Q: How does a small helical binder grip a surface where greasy side chains lie right beside charged ones? It has to cover the first kind without stranding the second away from water. The target is a P27 family phage terminase small subunit from the Terrabacteria group, and the binder has 81 residues.

Target: MEKTKINIEYLRLKSLFSSVDETKTELVDSLIQQAAFMKVELGILQNQIRIHGAVQVSSKGAQRQTEAAKYYTKLVNSYGTVIKTLNSIMGKNIIDEDDEFDKFIGRMSE

Starting binder: SNHPARARAFAESGVTEPEDDRLMKRHLGAVRSLAVKYLLNARPEVGDRAIGLLRMYLREKGLSPAETSVVADRVADLLDI

Here is the predicted structure of the unmutated complex.
């Protein structure tokens, strides 16, 4: 079941990040596969944290993170790095629409 | 198009009908910018707001309500919103 969810997420990410020059195709595909795996794992960890909490409290009141919370924190940082790397590879090509959409968003924040 | 096998192959690849995909790709810059923002800040309320902003942007770009919904629904599906 996890492999099915990972493949679905891979196809979604591939749809978003598939337009690169051929010299970077293998790198982008590898990063998309990593991001898909991480996204599914993050969902599993989020559910574990929802059920068991992010913090354990001892009988004496000491607090420590659960193992799921520790792993989630590391994995969300790694996932963010992969997404930022993918975005950087897609580049600051002269795609006017990225700029137009960001300007539109700025106007809506006024 | 009346080519069910082709349509099924596109659906299995995670790509919608070719015309819907072409319309989305025409605005791929905005779609990617929104996708990155959502993927980095994946909270439920962020997703709905992001799709709403995309709809407003597409309408301002001149897409009809029907065309806007085609793109926005496809993006929401891709982001699992």
């Amino acid at each position: 079941m996890e492999k099915t969810k990972i493949n679905i997420e891979y196809l979604r990410l591939k749809s978003l990040f598939s337009s690169v020059d051929e010299t970077k195709t293998e790198l982008v595909d590898s990063l998309i596969q990593q991001a898909a795996f991480m996204k599914v794992e993050l969902g599993i960890l989020q559910n574990q944290i929802r059920i068991h909490g992010a913090v354990q409290v001892s009988s004496k009141g000491a607090q420590r993170q659960t193992e799921a919370a520790k792993y989630y924190t590391k994995l969300v940082n790694s996932y963010g790095t992969v997404i930022k790397t993918l975005n950087s590879i897609m580049g600051k090509n002269i795609i006017d629409e990225d700029d137009e959409f960001d300007k539109f968003i700025g106007r809506m924040s006024e | 198009s009346n080519h069910p096998a082709r349509a099924r192959a596109f659906a299995e690849s995670g790509v919608t009908e070719p015309e819907d995909d072409r319309l989305m790709k025409r605005h791929l810059g905005a779609v990617r910018s929104l996708a990155v923002k959502y993927l980095l800040n994946a909270r439920p309320e962020v997703g709905d707001r992001a799709i709403g902003l995309l709809r407003m942007y597409l309408r301002e770009k001149g897409l009809s309500p029907a065309e806007t919904s085609v793109v926005a629904d496809r993006v929401a599906d891709l982001l699992d919103i």

A: The binder's second and third helices meet the target's hydrophobic Phe101, Phe104 and Ile105 and its acidic Glu97, Glu100 and Asp102. The second and fourth reach the target's Arg12 to Leu16 stretch. All structures and binding outcomes here are computed predictions, not measurements.

Q: The start is our running best. In its second helix, take Leu28 to Lys and Val36 to Leu. Leu28 grazes target Glu97, and Val36 rests on target Phe17 and Asn87. Is this design predicted to be an improvement?

A: No, a step backward, with no reliable bound arrangement. The larger leucine may crowd its site, but either replacement could be responsible.

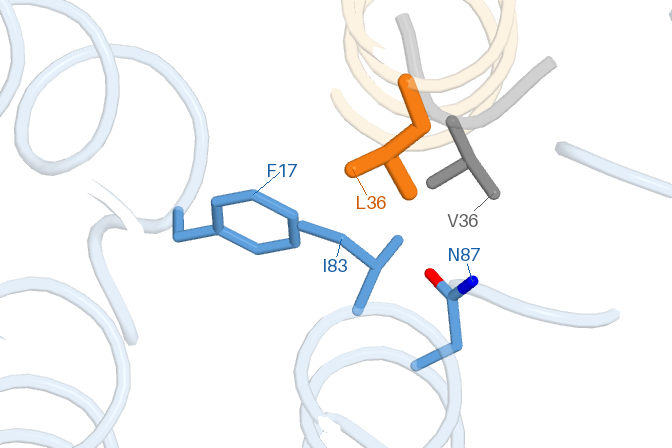
Val36 to Leu near target Phe17, Ile83 and Asn87, with the old side chain gray, the new one orange and target residues blue. Only one of the repeated predictions is pictured each time, with dashes for its possible hydrogen bonds; the text goes by what most predictions agree on, which may be fewer bonds.

Q: Binder Leu34, in the same helix, lies against target Phe101. In what direction, if any, would Leu34 to Ala move binding?

A: Predicted binding stays put, so the start remains. Alanine still meets that ring, and binder Leu54 now reaches it too, perhaps making up for the lost bulk.

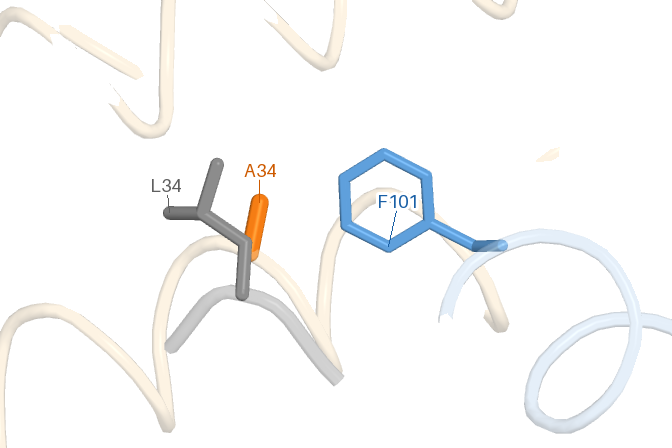
Leu34 to Ala beside target Phe101.

Q: Binder Leu40 touches target Ile83 and Lys84. Glu60, in the binder's third helix, touches target Phe104 and pairs with target Arg107. Would Leu40 to Ala with Glu60 to Arg make a stronger or weaker binder?

A: Neither; the prediction is comparable, and neither is kept. Ala40 retains target Lys84 and Arg60 retains target Phe104. The salt bridge goes, which suggests it is dispensable.

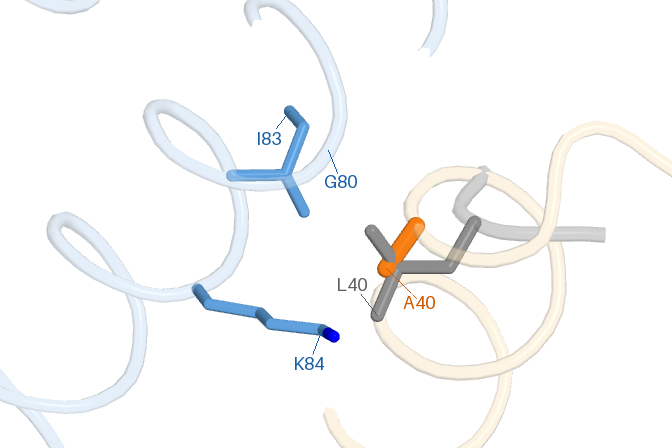
Leu40 to Ala near target Gly80, Ile83 and Lys84.

Q: Leu53, in the binder's third helix, sits against target Ile105 and Met108. If we change Leu53 to Phe, do we lose affinity?

A: No, predicted affinity rises greatly, and this becomes the running best. Phenylalanine meets the same partners, and its broad ring probably fills that hydrophobic space more fully. The backbone of binder Gly29 also gains a hydrogen bond to target Glu97.

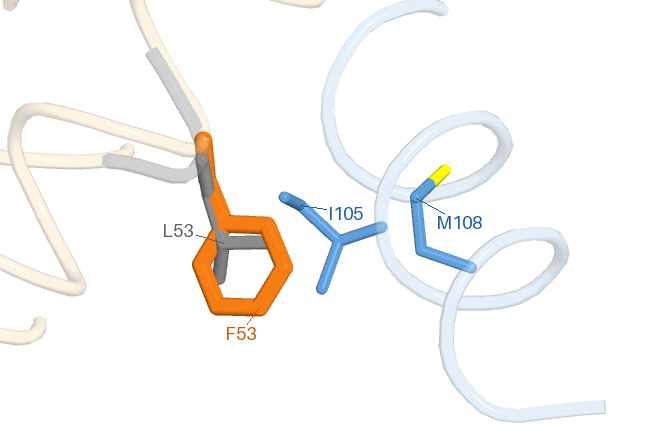
Leu53 to Phe beside target Ile105 and Met108.

Q: Take that Gly29 to Pro, along with Leu78 to Phe in the fourth helix, where leucine touches target Arg12, Ser15 and Leu16. Is an improvement predicted?

A: No, a large step backward, and no convincing complex forms. Proline lacks a backbone amide hydrogen and strains helices, so it is a plausible cause, though not an isolated one.

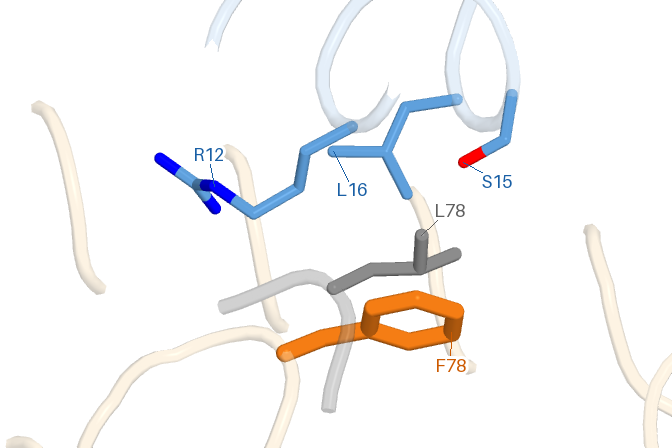
Leu78 to Phe near target Arg12, Ser15 and Leu16.

Q: Pair Leu34 to Ala, facing target Phe101, with Ala42 to Pro, in a binder loop with no steady target contact. Which way does predicted binding move?

A: Upward, and both join Phe53 in the running best. Binder Ala34, Phe53 and Leu54 all meet target Phe101, while Pro42 only brushes target Lys39. Proline may stiffen the loop. Ala34 alone is neutral in the starting binder, but it could act differently beside Phe53, so the credit stays shared.

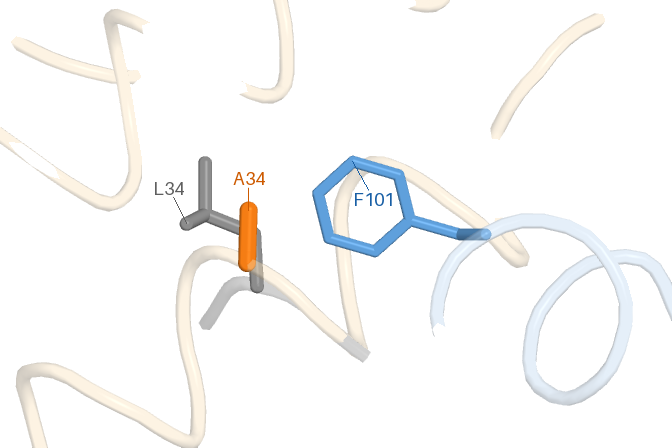
Leu34 to Ala next to target Phe101.

Q: Binder Ala34 touches target Phe101. Tyr57, in the third helix, hydrogen-bonds to target Glu97 and lies against target Glu100, Phe101 and Phe104. Is Ala34 to Gly with Tyr57 to Thr stronger or weaker?

A: Much weaker in the prediction, with no dependable placement on the target. Glycine may loosen its helix, while threonine probably cannot span the surface that tyrosine covers.

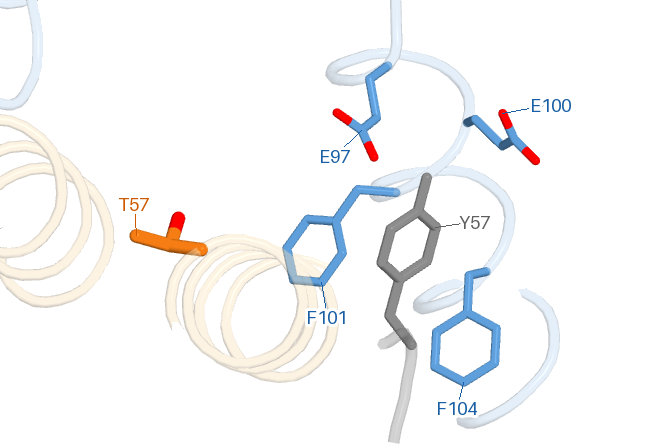
Tyr57 to Thr, with the variant laid onto the earlier design's pose, near target Glu97, Glu100, Phe101 and Phe104.

Q: His27, in the binder's second helix, hydrogen-bonds to target Glu97. Does His27 to Phe cost affinity?

A: Yes, predicted affinity falls. Phenylalanine finds no steady partner, and binder Gly29 and Ala30 also lose hold of that glutamate. A carboxylate likely needs a hydrogen-bond donor here, which a nonpolar ring cannot supply.

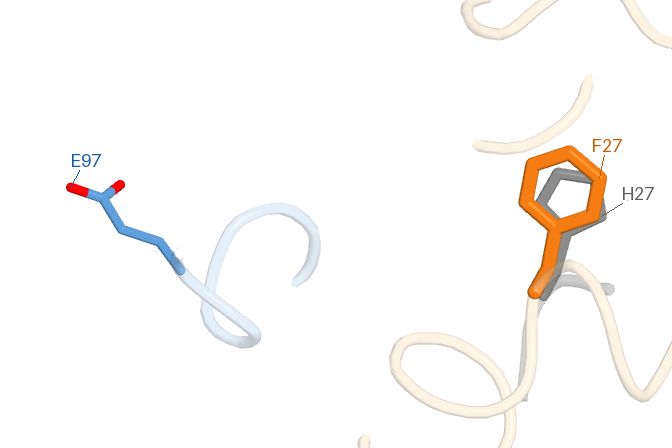
His27 to Phe near target Glu97.

Q: Next door, binder Arg26 only skims target Glu97. Is Arg26 to Glu predicted to improve on the running best?

A: No, it is a large setback. Glu26 skims the same residue, while binder Leu78 loses target Leu16 and binder Asp80 loses its salt bridge to target Arg12. Repulsion from the acidic patch is a reasonable inference, since charges interact without touching.

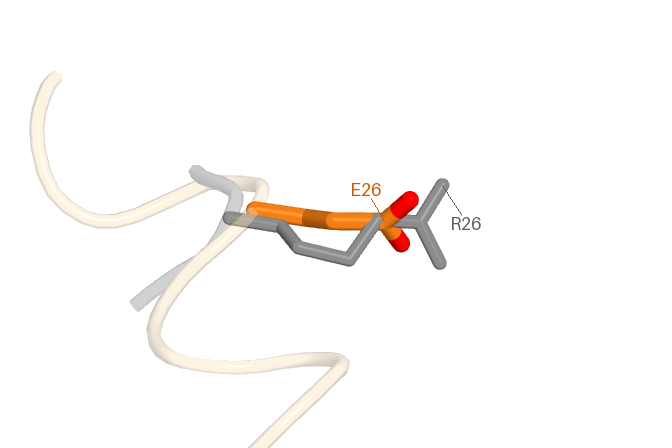
Arg26 to Glu, with no target residue close enough to draw.

Q: Lys37, in the binder's second helix, forms a salt bridge with target Asp102 and leans on target Ile105. Where would Lys37 to His move binding?

A: Downward, as modelled. Histidine keeps the isoleucine contact, but the bridge disappears, as does binder Ser33's hydrogen bond to the same aspartate. A shorter, mostly neutral side chain seems a poor partner for that acid.

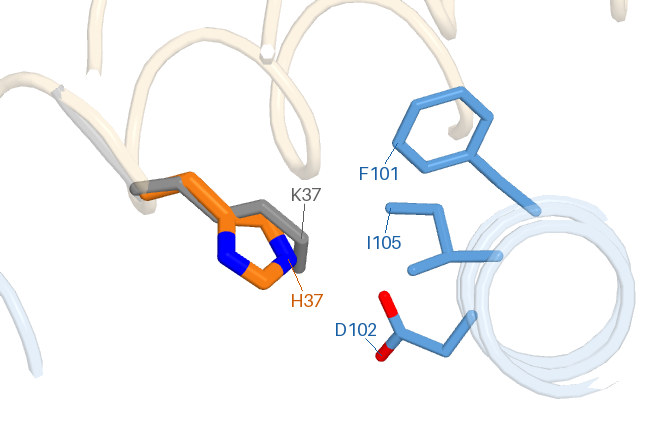
Lys37 to His near target Phe101, Asp102 and Ile105.

Q: Consider His27 to Glu, at the hydrogen bond to target Glu97, with Asp77 to Thr, where the fourth helix grazes target Arg12. Stronger or weaker?

A: Predicted to be far weaker, and the binder's position becomes uncertain. Setting an acid against the target's glutamate is the likelier problem, although the two replacements are not separated.

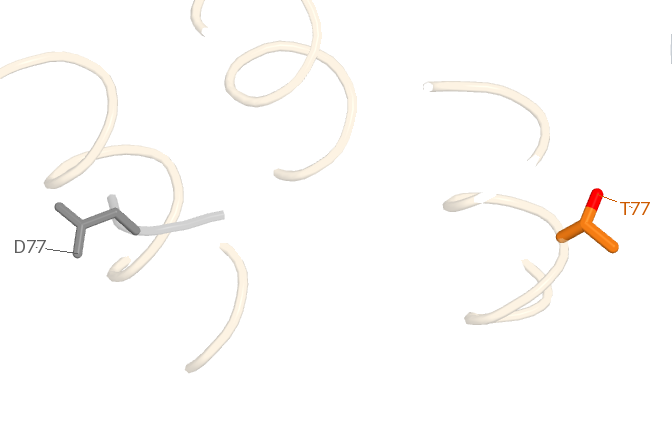
Asp77 to Thr, with the variant laid onto the earlier design's pose and no target residue close enough to draw.

Q: Binder Ala34 rests on target Phe101. If we change Ala34 to Val, do we lose affinity?

A: Yes, computed affinity falls. Valine touches the ring, but binder Leu54 no longer does. Size alone is an unlikely explanation, since leucine matches alanine in the starting binder. Valine's branching close to the backbone may fit this helix poorly.

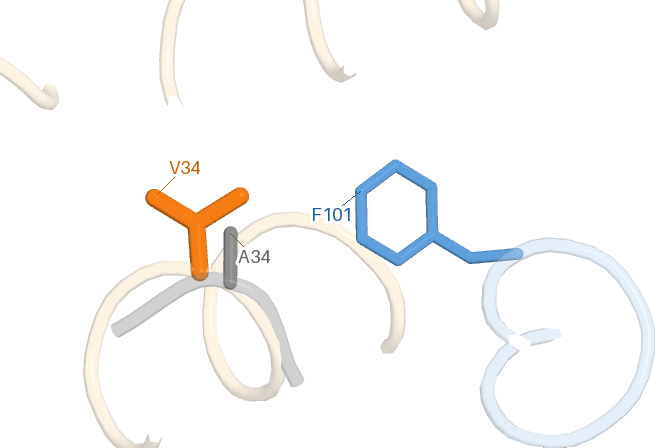
Ala34 to Val beside target Phe101.

Q: Binder Tyr57 spans target Glu97, Glu100, Phe101 and Phe104. Is Tyr57 to Lys expected to be an improvement?

A: No, a step backward. Lysine forms a salt bridge with target Glu100, but the binder shifts, and its His27, Gly29 and Ala30 lose contacts with target Glu97. New charge pairing apparently cannot make up for the ring's broad packing.

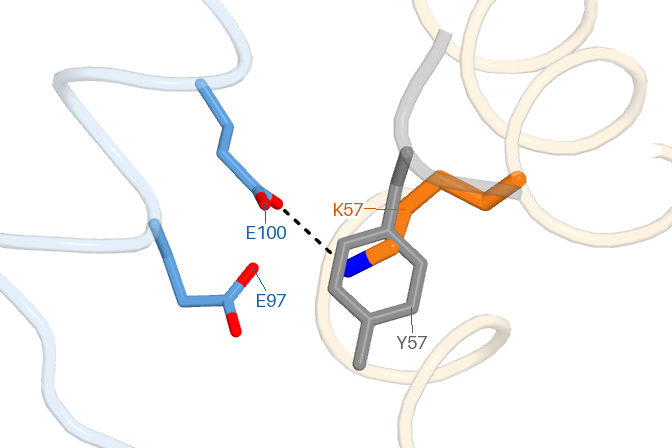
Tyr57 to Lys, with the old binder laid onto the new pose, near target Glu97 and Glu100.

Q: Binder Leu40 covers target Gly80, Ile83 and Lys84, and binder Phe53 covers target Phe101, Ile105 and Met108. Which way would Leu40 to Gly with Phe53 to Tyr move binding?

A: Sharply downward in the prediction, leaving no trustworthy complex. Glycine removes a side chain and may weaken the helix, while tyrosine may bury a hydroxyl among hydrophobic groups. Either could be to blame.

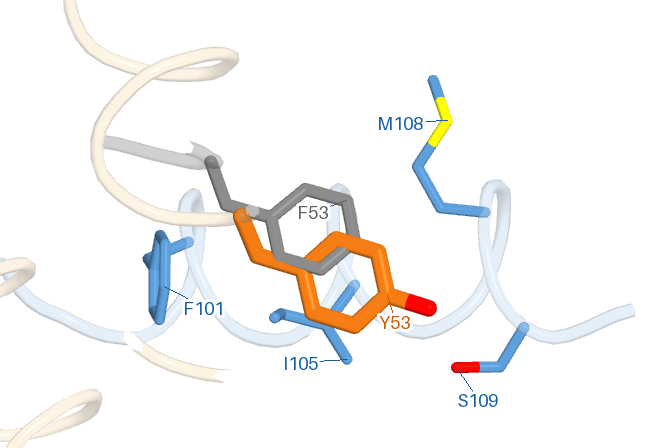
Phe53 to Tyr near target Phe101, Ile105, Met108 and Ser109.

Q: Glu17 lies in a binder loop without lasting target contact. Would Glu17 to Gly give a stronger or weaker binder?

A: A much weaker one, as predicted. Glycine has no steady partner either, though binder Val36 loses target Asn87 and binder Leu39 loses target Ile83. The contacts hardly explain so large a drop; a floppier loop might unsettle the fold.

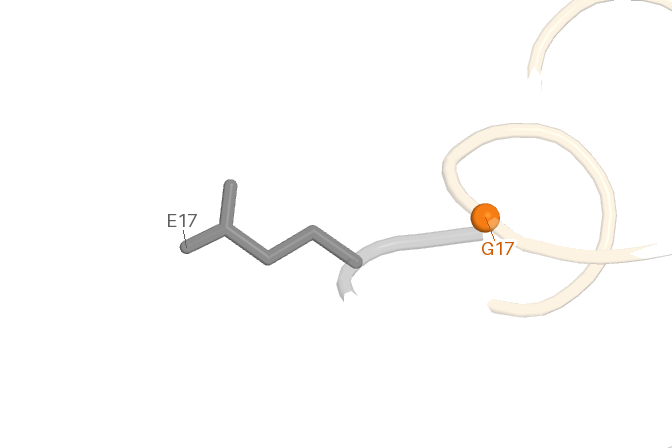
Glu17 to Gly, with the old binder laid onto the new pose and no target residue close enough to draw.

Q: Binder Leu54, in the third helix, touches target Phe101, and binder Leu78 touches target Arg12, Ser15 and Leu16. With Leu54 to Ser and Leu78 to Phe, do we lose affinity?

A: Yes, predicted affinity falls steeply. Serine scarcely reaches the ring. Phe78 keeps target Arg12 and Leu16 and makes a backbone hydrogen bond with that arginine, which binder Asp80 releases. Lost hydrophobic packing at 54 may matter, but Phe78 could contribute too.

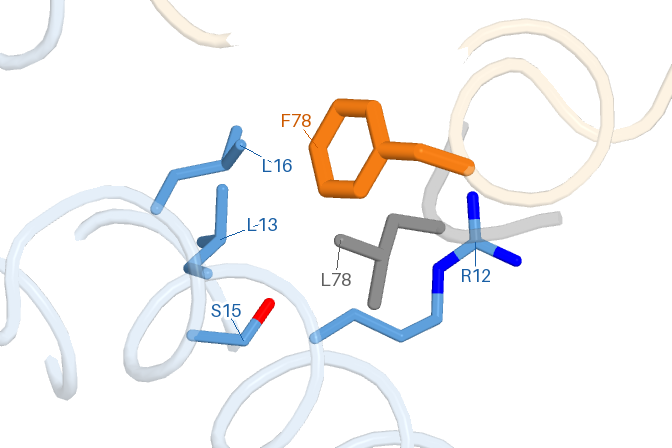
Leu78 to Phe near target Arg12, Leu13, Ser15 and Leu16.

Q: Take Lys37 to Tyr, at the salt bridge to target Asp102, with Phe53 to Ala, against target Phe101, Ile105 and Met108. Is that a predicted improvement?

A: No, a large step backward. Tyr37 touches target Ile105 but forms no bridge. Ala53 keeps the same neighbors, presumably covering much less of them. Both losses probably count.

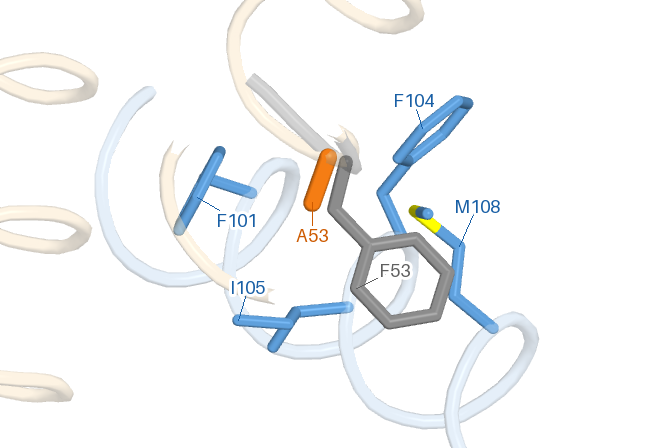
Phe53 to Ala near target Phe101, Phe104, Ile105 and Met108.

Q: Binder Leu28 makes only glancing contact with target Leu16 and Glu97. In what direction would Leu28 to Ala move binding?

A: Upward, by prediction, so Ala28 enters the running best. It lightly brushes target Ser18, Ser19 and Glu97. Binder Val31 now meets target Leu16, and binder Arg32 gains a hydrogen bond to target Asn87 and a salt bridge to target Asp98, although binder Asp80 loses target Arg12. Removing leucine may let the helix settle more favorably.

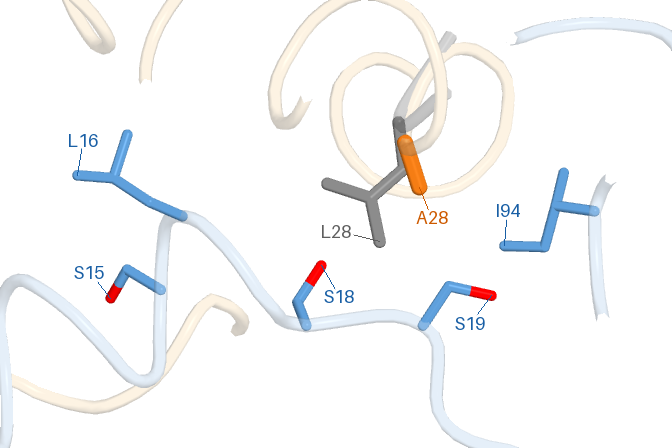
Leu28 to Ala near target Ser15, Leu16, Ser18, Ser19 and Ile94.

Q: Change that lightly touching Ala28 to His, along with Phe10 to Leu in the first helix, which has no steady target contact there. Stronger or weaker?

A: Neither; predicted binding is comparable, and the running best stands. His28 lies against target Ser19 and Asp96, while Leu10 still has no regular partner. Position 28 apparently can hold a larger polar residue, unless the two effects cancel.

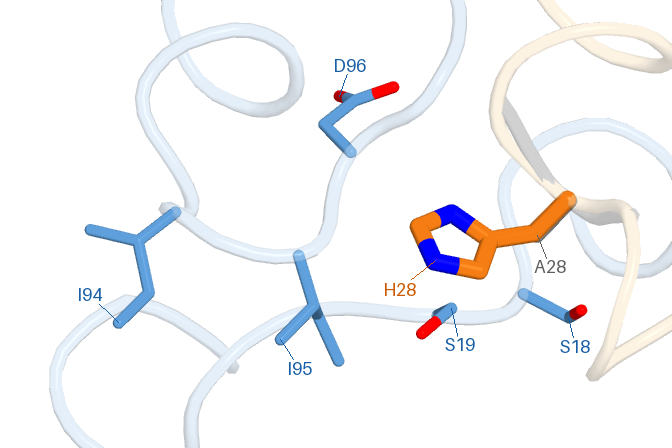
Ala28 to His near target Ser18, Ser19, Ile94, Ile95 and Asp96.

Q: Which design ranks best overall?

A: The one carrying Leu28 to Ala, Leu34 to Ala, Ala42 to Pro and Leu53 to Phe. It is predicted to bind far better than the start, with a confidently modelled interface.

Its sequence: SNHPARARAFAESGVTEPEDDRLMKRHAGAVRSAAVKYLLNPRPEVGDRAIGFLRMYLREKGLSPAETSVVADRVADLLDI

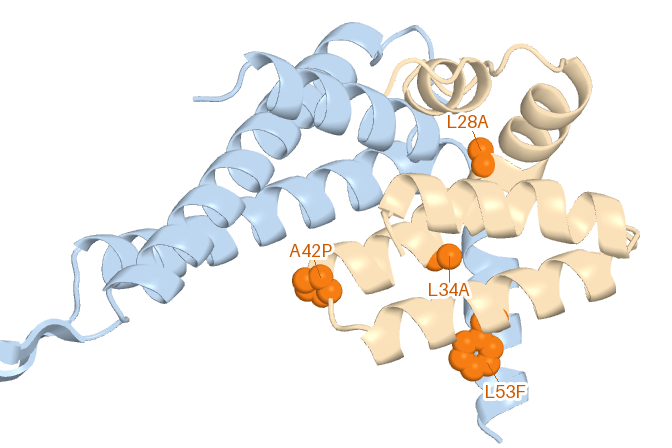
The whole final complex, with the target pale blue, the binder pale orange and side chains that differ from the start as orange spheres.

Q: What does this target want from a binder?

A: The predictions favor aromatic cover over target Phe101, Phe104, Ile105 and Met108, supplied by binder Phe53 and Tyr57, with Ala34 and Leu54 alongside. Around that core they favor donors and positive charges: binder His27 and Arg26 toward target Glu97, binder Lys37 toward target Asp102, and binder Arg32 toward target Asp98. Binder Val31, Val36, Leu39 and Leu78 provide aliphatic cover around target Leu16, Phe17 and Ile83, and alanine is preferred to leucine at binder position 28.

They disfavor binders with an acid at 26, a nonpolar ring at 27, valine at 34, histidine at 37 or lysine at 57. They also disfavor glycine at 17, even though that loop position makes no steady contact with the target.